Scientist: The target is a bacterial chorismate mutase: MADDKIEELRREIDEINDILLSLIADRQEISVAIGAIKVSRGLELYSEEREAELLEKFREDALERDLDPEYVEELMRVVLEHSRAAQRRIVGGGS

The starting antibody Fv, numbered sequentially along each chain, is: VH: EVQLVESGGGLVQPGGSLRLSCAASGFTFSTDYMHWVRQAPGKGLEWVGWIHPYLGDTNYADSVKGRFTISADTSKNTAYLQMNSLRAEDTAVYYCARRGPGGGGEPTLGRGLAYWGQGTLVTVSS VL: DIQMTQSPSSLSASVGDRVTITCRASQDIVFFLAWYQQKPGKAPKLLIYSATTLQSGVPSRFSGSGSGTDFTLTISSLQPEDFATYYCQQRFLFTFTFGQGTKVEIK

The two are predicted to dock like this:
């Protein structure tokens, strides 16, 4: 009984984790596409102002969802860092 | 083993409606896009649209926007193509398709459609 | 929509020939391009994705090159089983368009 309930909840978490990974992968693909467009137009890949605006929006969104805004900001800084790295590696090193 | 099986094709009059099904197995259905692609007799491939089964987001080719609707039932691992206001030029074999696994290393590799069903024929004729 | 134009529409070749098919996008799609092979009565088969990456199980005589707007599929030494129709497909920003196809026939 208790083991069956825990396994059911673990399966639900597993599905959520799969969706989370799918969304992270899609976000990275869009980031690379945006980077490619910027390079083709002679625009800078990185904008400190744009990222600061984005992080503040994430903090506000976190509050609306009863999430710790410091935790959400920390998470999103990692996401943004890897997005920049992917853009530089794929667009900056490619054509 | 990944399997995609289309069904629901047949003969329909112009202006009519038809609903196609794509039954999926062998992968986690809800976590990646499902595509519809069609091919008119003797013609090339034409992408129709996609759905993300978990999120419900869709995208369509201009040629079918407003007439076709893609949906999914994650409890049945099935995607659907609802075709309304059918025209003669909608006559085609309809495939469902899905992206293949990533190659590892690069998160944005732009994966292609590696898995395809056998197709189902839709004929729009008087 | 991004237009994809293949050249040639058809070609005749002999076993052993080097075959080159080109695909041009109406706008910069970076490397978001795939190549497919289709034989009559069959579903398409993915050959190459991300412009240059060979799909698992595809023979090494197939290769892809290019980026931006101009892309090439090359078959280094044509085999009897390679007589088919080939399609390019862009998938930039989750939009999708196929080229019109290139039929490779036996000479």
């Amino acid at each position: 009984m208790a083991d069956d309930k825990i396994e059911e909840l673990r399966r639900e978490i597993d599905e959520i984790n799969d969706i989370l990974l799918s969304l992270i992968a899609d976000r990275q693909e869009i980031s690379v596409a945006i980077g490619a467009i910027k390079v083709s137009r002679g625009l800078e890949l990185y904008s400190e102002e744009r990222e600061a605006e984005l992080l503040e929006k994430f903090r506000e969104d976190a509050l609306e969802r009863d999430l710790d805004p410091e935790y959400v900001e920390e998470l999103m800084r990692v996401v943004l860092e890897h997005s920049r790295a992917a853009q530089r590696r794929i667009v900056g090193g490619g054509s | 083993e990944v399997q995609l099986v289309e069904s629901g094709g047949g003969l329909v009059q112009p202006g009519g409606s038809l609903r196609l099904s794509c039954a999926a197995s062998g992968f986690t259905f809800s976590t990646d896009y499902m595509h519809w692609v069609r091919q008119a007799p003797g013609k090339g491939l034409e992408w129709v649209g996609w759905i993300h089964p978990y999120l419900g987001d869709t995208n369509y080719a201009d040629s079918v926007k407003g007439r076709f609707t893609i949906s999914a039932d994650t409890s049945k691992n099935t995607a659907y193509l609802q075709m309304n206001s059918l025209r003669a030029e909608d006559t085609a074999v309809y495939y469902c398709a899905r992206r293949g696994p990533g190659g590892g290393g690069e998160p944005t590799l732009g994966r292609g459609l590696a898995y395809w069903g056998q197709g189902t024929l839709v004929t729009v004729s008087s | 929509d991004i237009q994809m134009t293949q050249s040639p529409s058809s070609l005749s070749a002999s076993v052993g020939d080097r075959v080159t098919i080109t695909c041009r996008a109406s706008q910069d799609i970076v490397f978001f391009l795939a190549w497919y092979q289709q034989k009559p009565g069959k579903a398409p088969k993915l050959l190459i994705y991300s412009a240059t990456t060979l799909q698992s199980g595809v023979p090494s005589r197939f290769s892809g090159s290019g980026s931006g707007t101009d892309f090439t599929l090359t078959i280094s030494s044509l085999q009897p089983e390679d007589f088919a129709t080939y399609y390019c497909q862009q998938r930039f920003l989750f939009t999708f368009t196929f080229g019109q196809g290139t039929k490779v026939e036996i000479k």

Colleague: Every structure and effect here comes from a prediction model, so real binding may differ.

Scientist: What does VH S30G do?

Colleague: The modelled interface holds level. Ser30 in CDR-H1 hydrogen-bonds to target Glu15. Glycine gives that up, and neighbouring VH Thr31 leaves target Ile19, so these contacts seem dispensable. The starting design remains the running best.

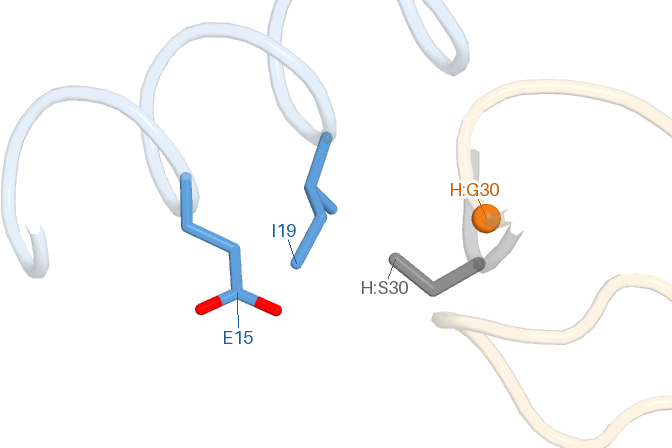
VH S30G near target Glu15 and Ile19, with the old side chain gray, the new orange and target residues blue. Only one of the repeated predictions is pictured each time, with dashes for its possible hydrogen bonds; the text follows the consensus of the predictions, so the two can differ.

Scientist: And VH P107D, in CDR-H3?

Colleague: It is predicted to bind more tightly and becomes the running best. The contacts don't explain why: proline grazes target Gln28 and Arg89, aspartate finds no lasting partner, and VL Phe32 and Phe92 lose some packing.

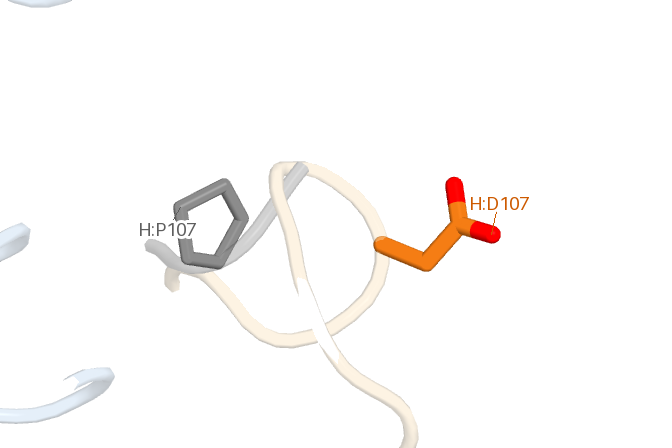
VH P107D, with the old binder laid onto the new pose.

Scientist: What about VH Y33F with VL F94V?

Colleague: The modelled interface deteriorates sharply, leaving no reliable placement. VH Tyr33 hydrogen-bonds to target Asp26, while VL Phe94 lies against Asp26 and Ile30. One swap removes a hydroxyl and the other shrinks a hydrophobic surface, so either could be responsible.

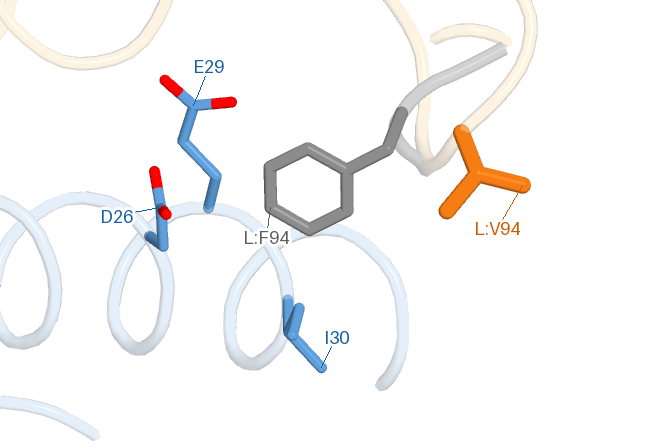
VL F94V laid onto the earlier pose, with target Asp26, Glu29 and Ile30.

Scientist: How does VH R99A with VL V30N fare?

Colleague: It is far less likely to bind, by the model, which cannot settle on a pose. Alanine cannot make VH Arg99's salt bridges to target Asp26 and Glu29, and asparagine puts a polar group where VL Val30 meets target Ala36. I suspect the lost charge, but the swaps aren't separated.

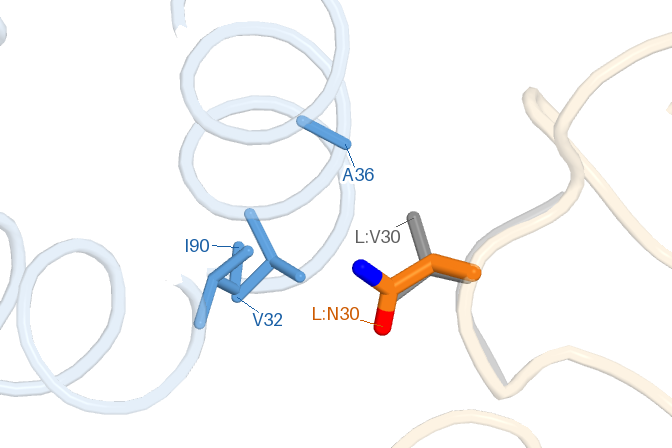
VL V30N near target Val32, Ala36 and Ile90.

Scientist: Suppose we combine VH Y33L and G110K?

Colleague: That is a large predicted loss, with no dependable complex. Leucine cannot keep Tyr33's hydrogen bond to target Asp26. Gly110 in CDR-H3 bonds to target Glu29 through its backbone, and lysine may crowd that approach despite its complementary charge.

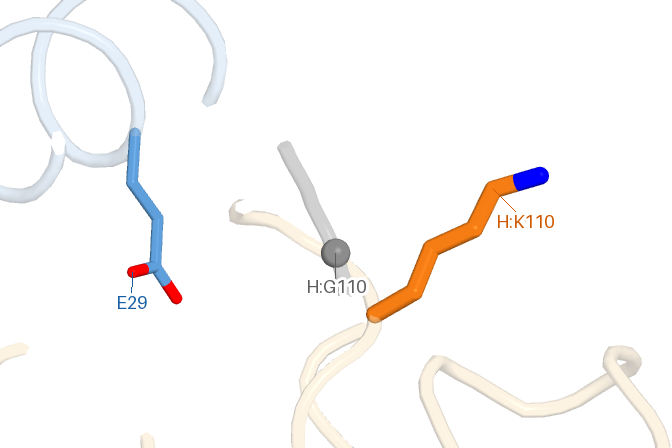
VH G110K beside target Glu29.

Scientist: What happens with VH S30V?

Colleague: Predicted binding is about the same. Valine rests against target Glu15 instead of hydrogen-bonding to it, and VL Phe92 regains target Ile37. The position looks tolerant, and the running best stays.

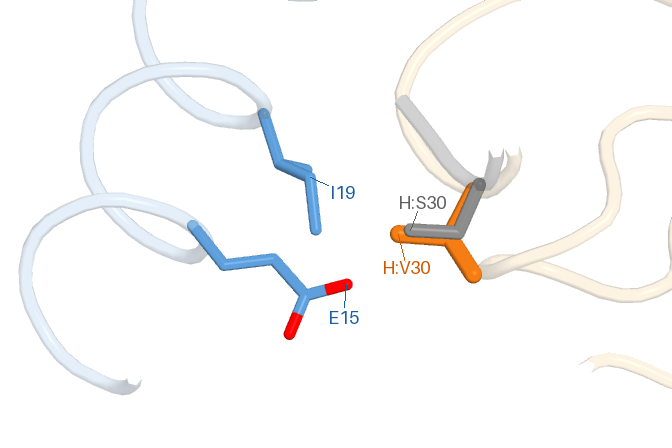
VH S30V near target Glu15 and Ile19.

Scientist: And VH G110D alone?

Colleague: The modelled interaction gets much weaker, and the pose becomes uncertain. Aspartate brings negative charge toward target Glu29, where glycine offers a backbone hydrogen bond. Since the lysine variant also suffers, space or backbone flexibility may matter beyond charge.

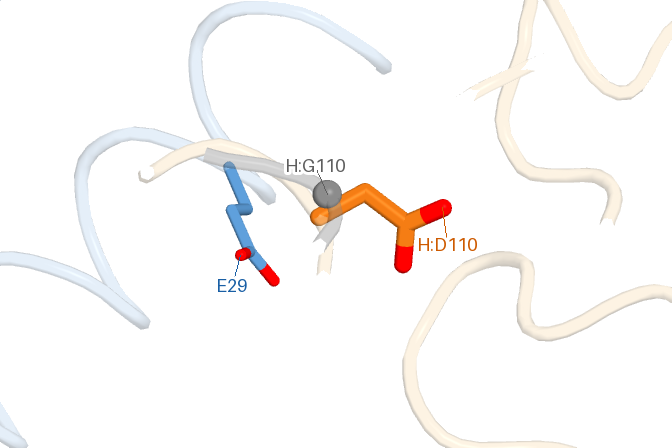
VH G110D beside target Glu29.

Scientist: What does VL F92Y do, in CDR-L3?

Colleague: The design is predicted to bind far more weakly, with no trustworthy pose. Phe92 sits against target Ala33. The added hydroxyl may be hard to accommodate by that nonpolar patch, at least with the loops as they stand.

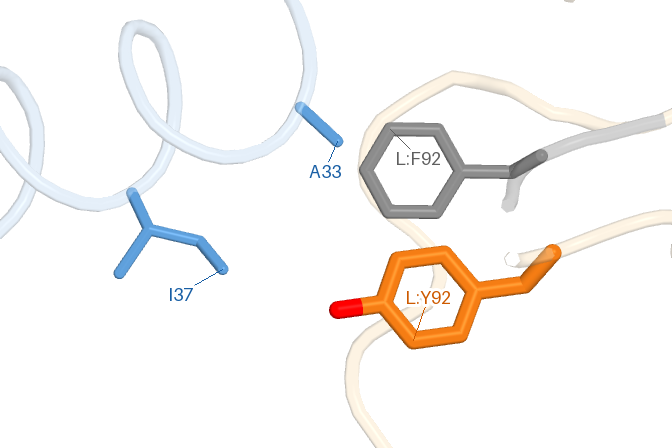
VL F92Y near target Ala33 and Ile37.

Scientist: How about VH T31A with H52F?

Colleague: The modelled interface improves greatly, making this the running best. Ala31 keeps threonine's packing on target Asp18 and Ile19, and its backbone hydrogen-bonds to target Ser22. In CDR-H2, His52 only brushes Ser22, whereas Phe52 presses against both Ile19 and Ser22. VH Thr28 also reaches target Glu15 and Asp18, hydrogen-bonding to the latter. Together, a smaller side chain and a more hydrophobic ring probably seat VH closer to the helix.

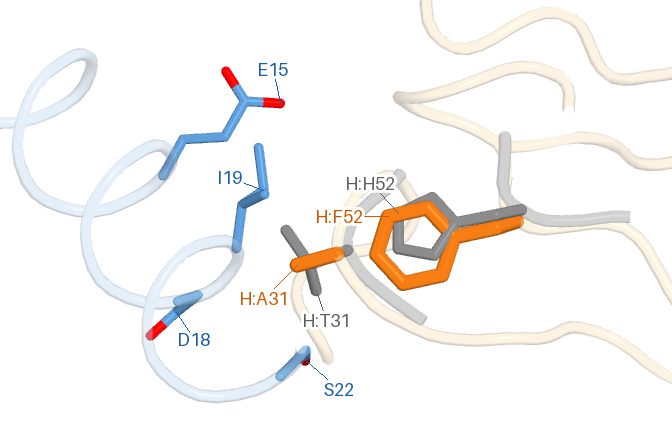
VH T31A and H52F with target Glu15, Asp18, Ile19 and Ser22.

Scientist: What if that position takes VH A31Y?

Colleague: A large predicted loss follows, and no convincing arrangement emerges. Ala31 lies close against target Asp18 and Ile19, so a tyrosine ring probably has no room and would pull the backbone away from target Ser22.

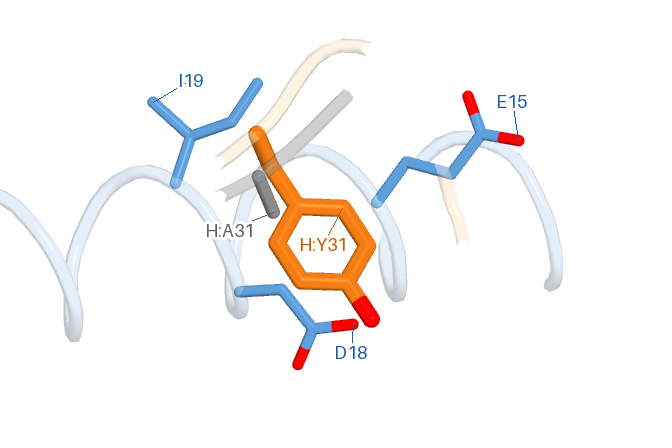
VH A31Y near target Glu15, Asp18 and Ile19.

Scientist: Take VH D32Y, Y33H, E106G and G112P together.

Colleague: That variant is less likely to bind, by the model. His33 only skims target Asp26, losing tyrosine's hydrogen bond, and VH Arg99 loses its salt bridge there too. VH Phe52 shifts from target Ile19 and Ser22 to Leu23. The other swapped positions have little target contact before or after. VH Arg111 gains a salt bridge to target Glu29, apparently not enough to offset the weakened hold on Asp26, though no single swap can be blamed.

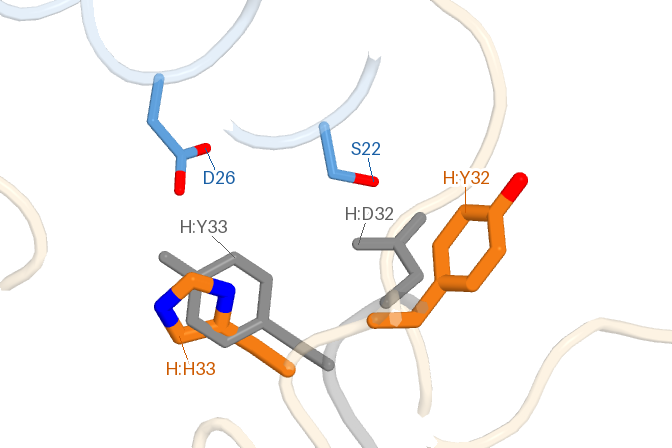
VH Y33H and D32Y near target Ser22 and Asp26.

Scientist: And VL F31I with F94K?

Colleague: There is no clear predicted change, so neither is kept. Ile31 in CDR-L1 retains target Ile90 but releases Val32. Lys94 merely grazes target Asp26, giving up the ring's packing across Asp26, Glu29 and Ile30. New contacts from VH Glu106 to target Arg89 and VH Leu109 to Ile90 may compensate.

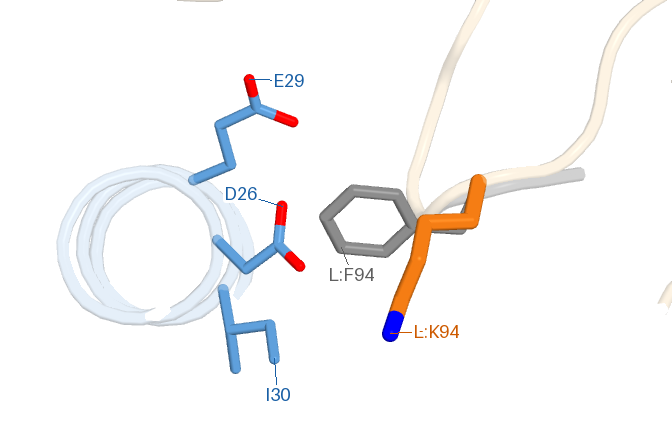
VL F94K near target Asp26, Glu29 and Ile30.

Scientist: What about VH L109I?

Colleague: The modelled interaction is essentially unchanged. Both isomers lie against target Gln28 and Glu29, offering similar hydrophobic bulk. The running best keeps leucine.

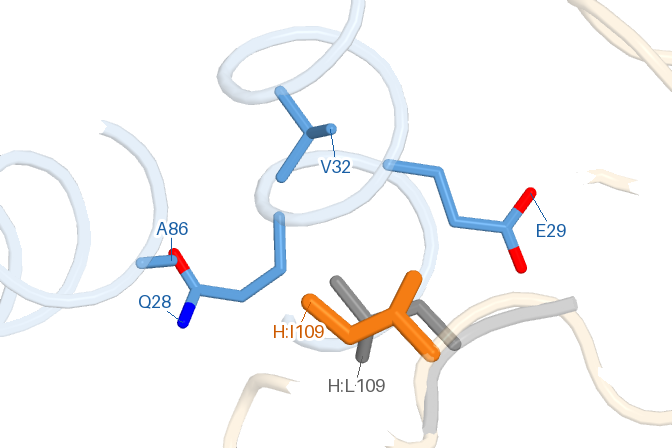
VH L109I with target Gln28, Glu29, Val32 and Ala86.

Scientist: What does reverting with VH A31T show?

Colleague: The modelled interface deteriorates. Threonine keeps alanine's contacts and adds target Glu15, as does VH Tyr54. But VH Thr28 loses its packing on Glu15 and Asp18, and VH Phe52 leaves target Ile19. This isolates a benefit of alanine, probably that its small size lets neighbours settle.

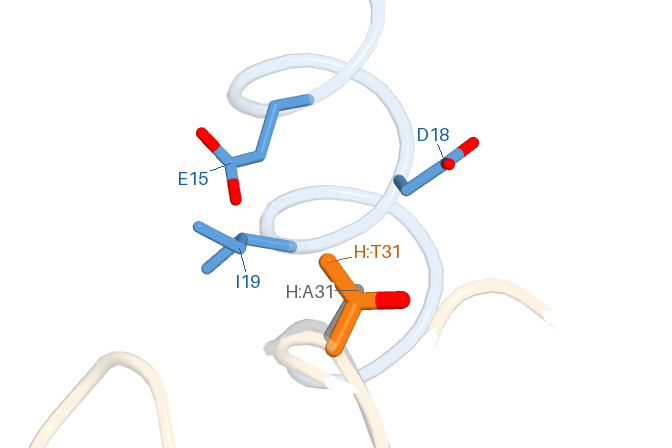
VH A31T near target Glu15, Asp18 and Ile19.

Scientist: And VL F31K?

Colleague: It is about as likely to bind, by the model, and isn't carried forward. Phenylalanine covers target Val32 and Ile90, while lysine hardly reaches Ile90. VH Glu106 and Asp107 pick up target Arg89, perhaps balancing that.

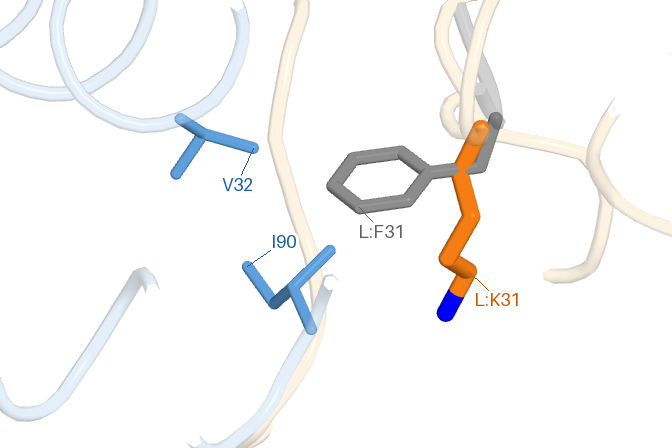
VL F31K near target Val32 and Ile90.

Scientist: How do VH D32P and Y54E fare with VL R91V and L93Y?

Colleague: Predicted binding weakens drastically, and the model cannot place the antibody reliably. Glutamate replaces VH Tyr54's ring against hydrophobic target Ile16 and Ile19, and valine removes VL Arg91's salt bridge to target Glu29. Proline may distort CDR-H1 near target Ser22, while tyrosine adds bulk where VL Leu93 meets target Ala33. Any of these could contribute.

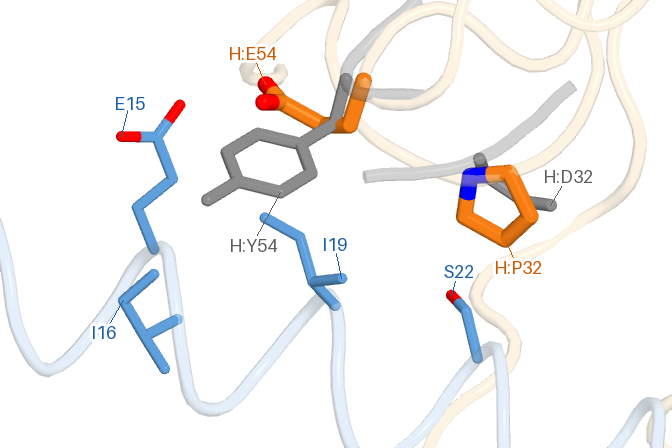
VH Y54E and D32P laid onto the earlier pose, with target Glu15, Ile16, Ile19 and Ser22.

Scientist: What about VH S30G, F52W and G110R with VL L93T?

Colleague: The modelled interaction becomes far weaker, with no well-defined pose. S30G was neutral earlier, so I suspect the others. Tryptophan may overfill Phe52's place against target Ile19 and Ser22, arginine may crowd Gly110's spot near target Glu29, and threonine offers target Ala33 less hydrophobic surface than leucine.

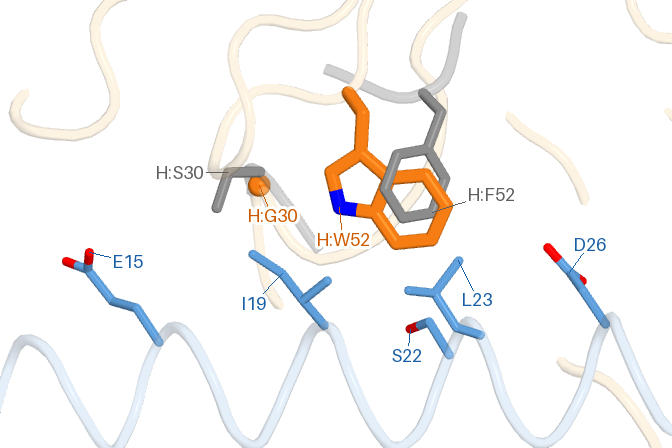
VH F52W and S30G with target Glu15, Ile19, Ser22, Leu23 and Asp26.

Scientist: And VH G103V and L109I with VL F31I and F92Y?

Colleague: This is a predicted gain and becomes the running best. VH Ile109 keeps target Gln28 and Glu29 and adds Ile90. VL Ile31 also holds Ile90, while releasing Val32. VH position 103 has no persistent contact as glycine or valine. VL Tyr92 sits on target Ala33 as phenylalanine did, although that swap alone was very costly in an earlier background. Its effect seems to depend on context, and the credit belongs to the combination.

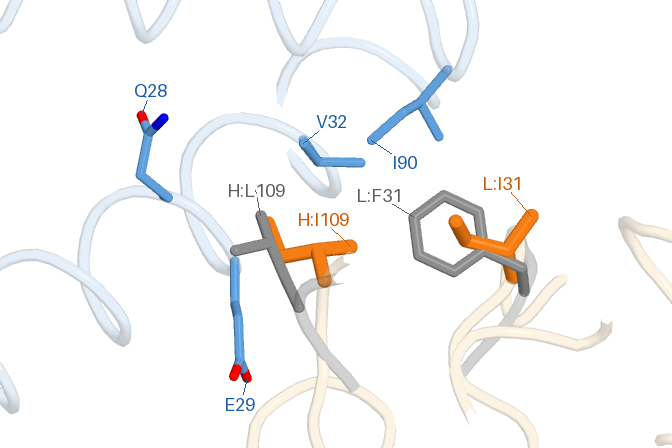
VH L109I and VL F31I with target Gln28, Glu29, Val32 and Ile90.

Scientist: Which design is best overall?

Colleague: That last variant: VH: EVQLVESGGGLVQPGGSLRLSCAASGFTFSADYMHWVRQAPGKGLEWVGWIFPYLGDTNYADSVKGRFTISADTSKNTAYLQMNSLRAEDTAVYYCARRGPGVGGEDTIGRGLAYWGQGTLVTVSS VL: DIQMTQSPSSLSASVGDRVTITCRASQDIVIFLAWYQQKPGKAPKLLIYSATTLQSGVPSRFSGSGSGTDFTLTISSLQPEDFATYYCQQRYLFTFTFGQGTKVEIK

It carries VH T31A, H52F, G103V, P107D and L109I, plus VL F31I and F92Y. By the model it is far more likely to bind than the start, though confidence in its interface is only moderate.

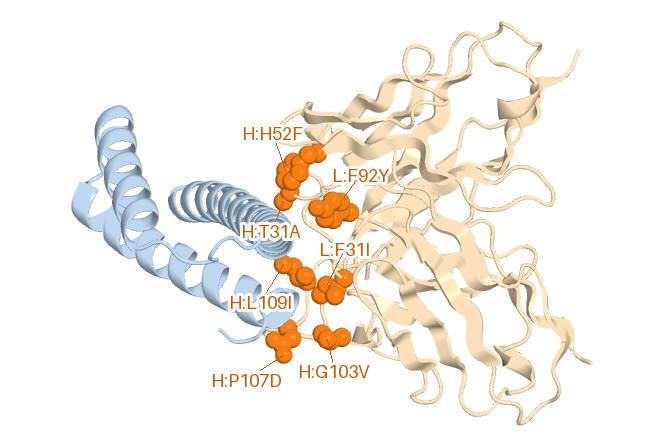
The final complex, with the target pale blue, the binder pale orange and side chains that differ from the start as orange spheres.

Scientist: So what does this target want from a binder?

Colleague: The predictions favor positive charge and hydrogen-bond donors facing target Asp26 and Glu29, supplied by VH Arg99, VH Tyr33 and VL Arg91, though none was swapped alone. Around target Asp18, Ile19 and Ser22, they favor a small VH Ala31, with Thr28 hydrogen-bonding and the rings of Phe52 and Tyr54 alongside. Nonpolar surface from VH Ile109 and VL Ile31 meets target Ile90, while VL positions 92 to 94 cover Ile30 and Ala33. VH Asp107 ends up in a salt bridge with target Arg89.

VH position 30 and VL position 31 look tolerant. The predictions argue against enlarging VH Ala31, putting charged side chains at VH Gly110, or stripping partners from the target's acidic pair. They also suggest judging a swap such as VL F92Y together with the rest of the design.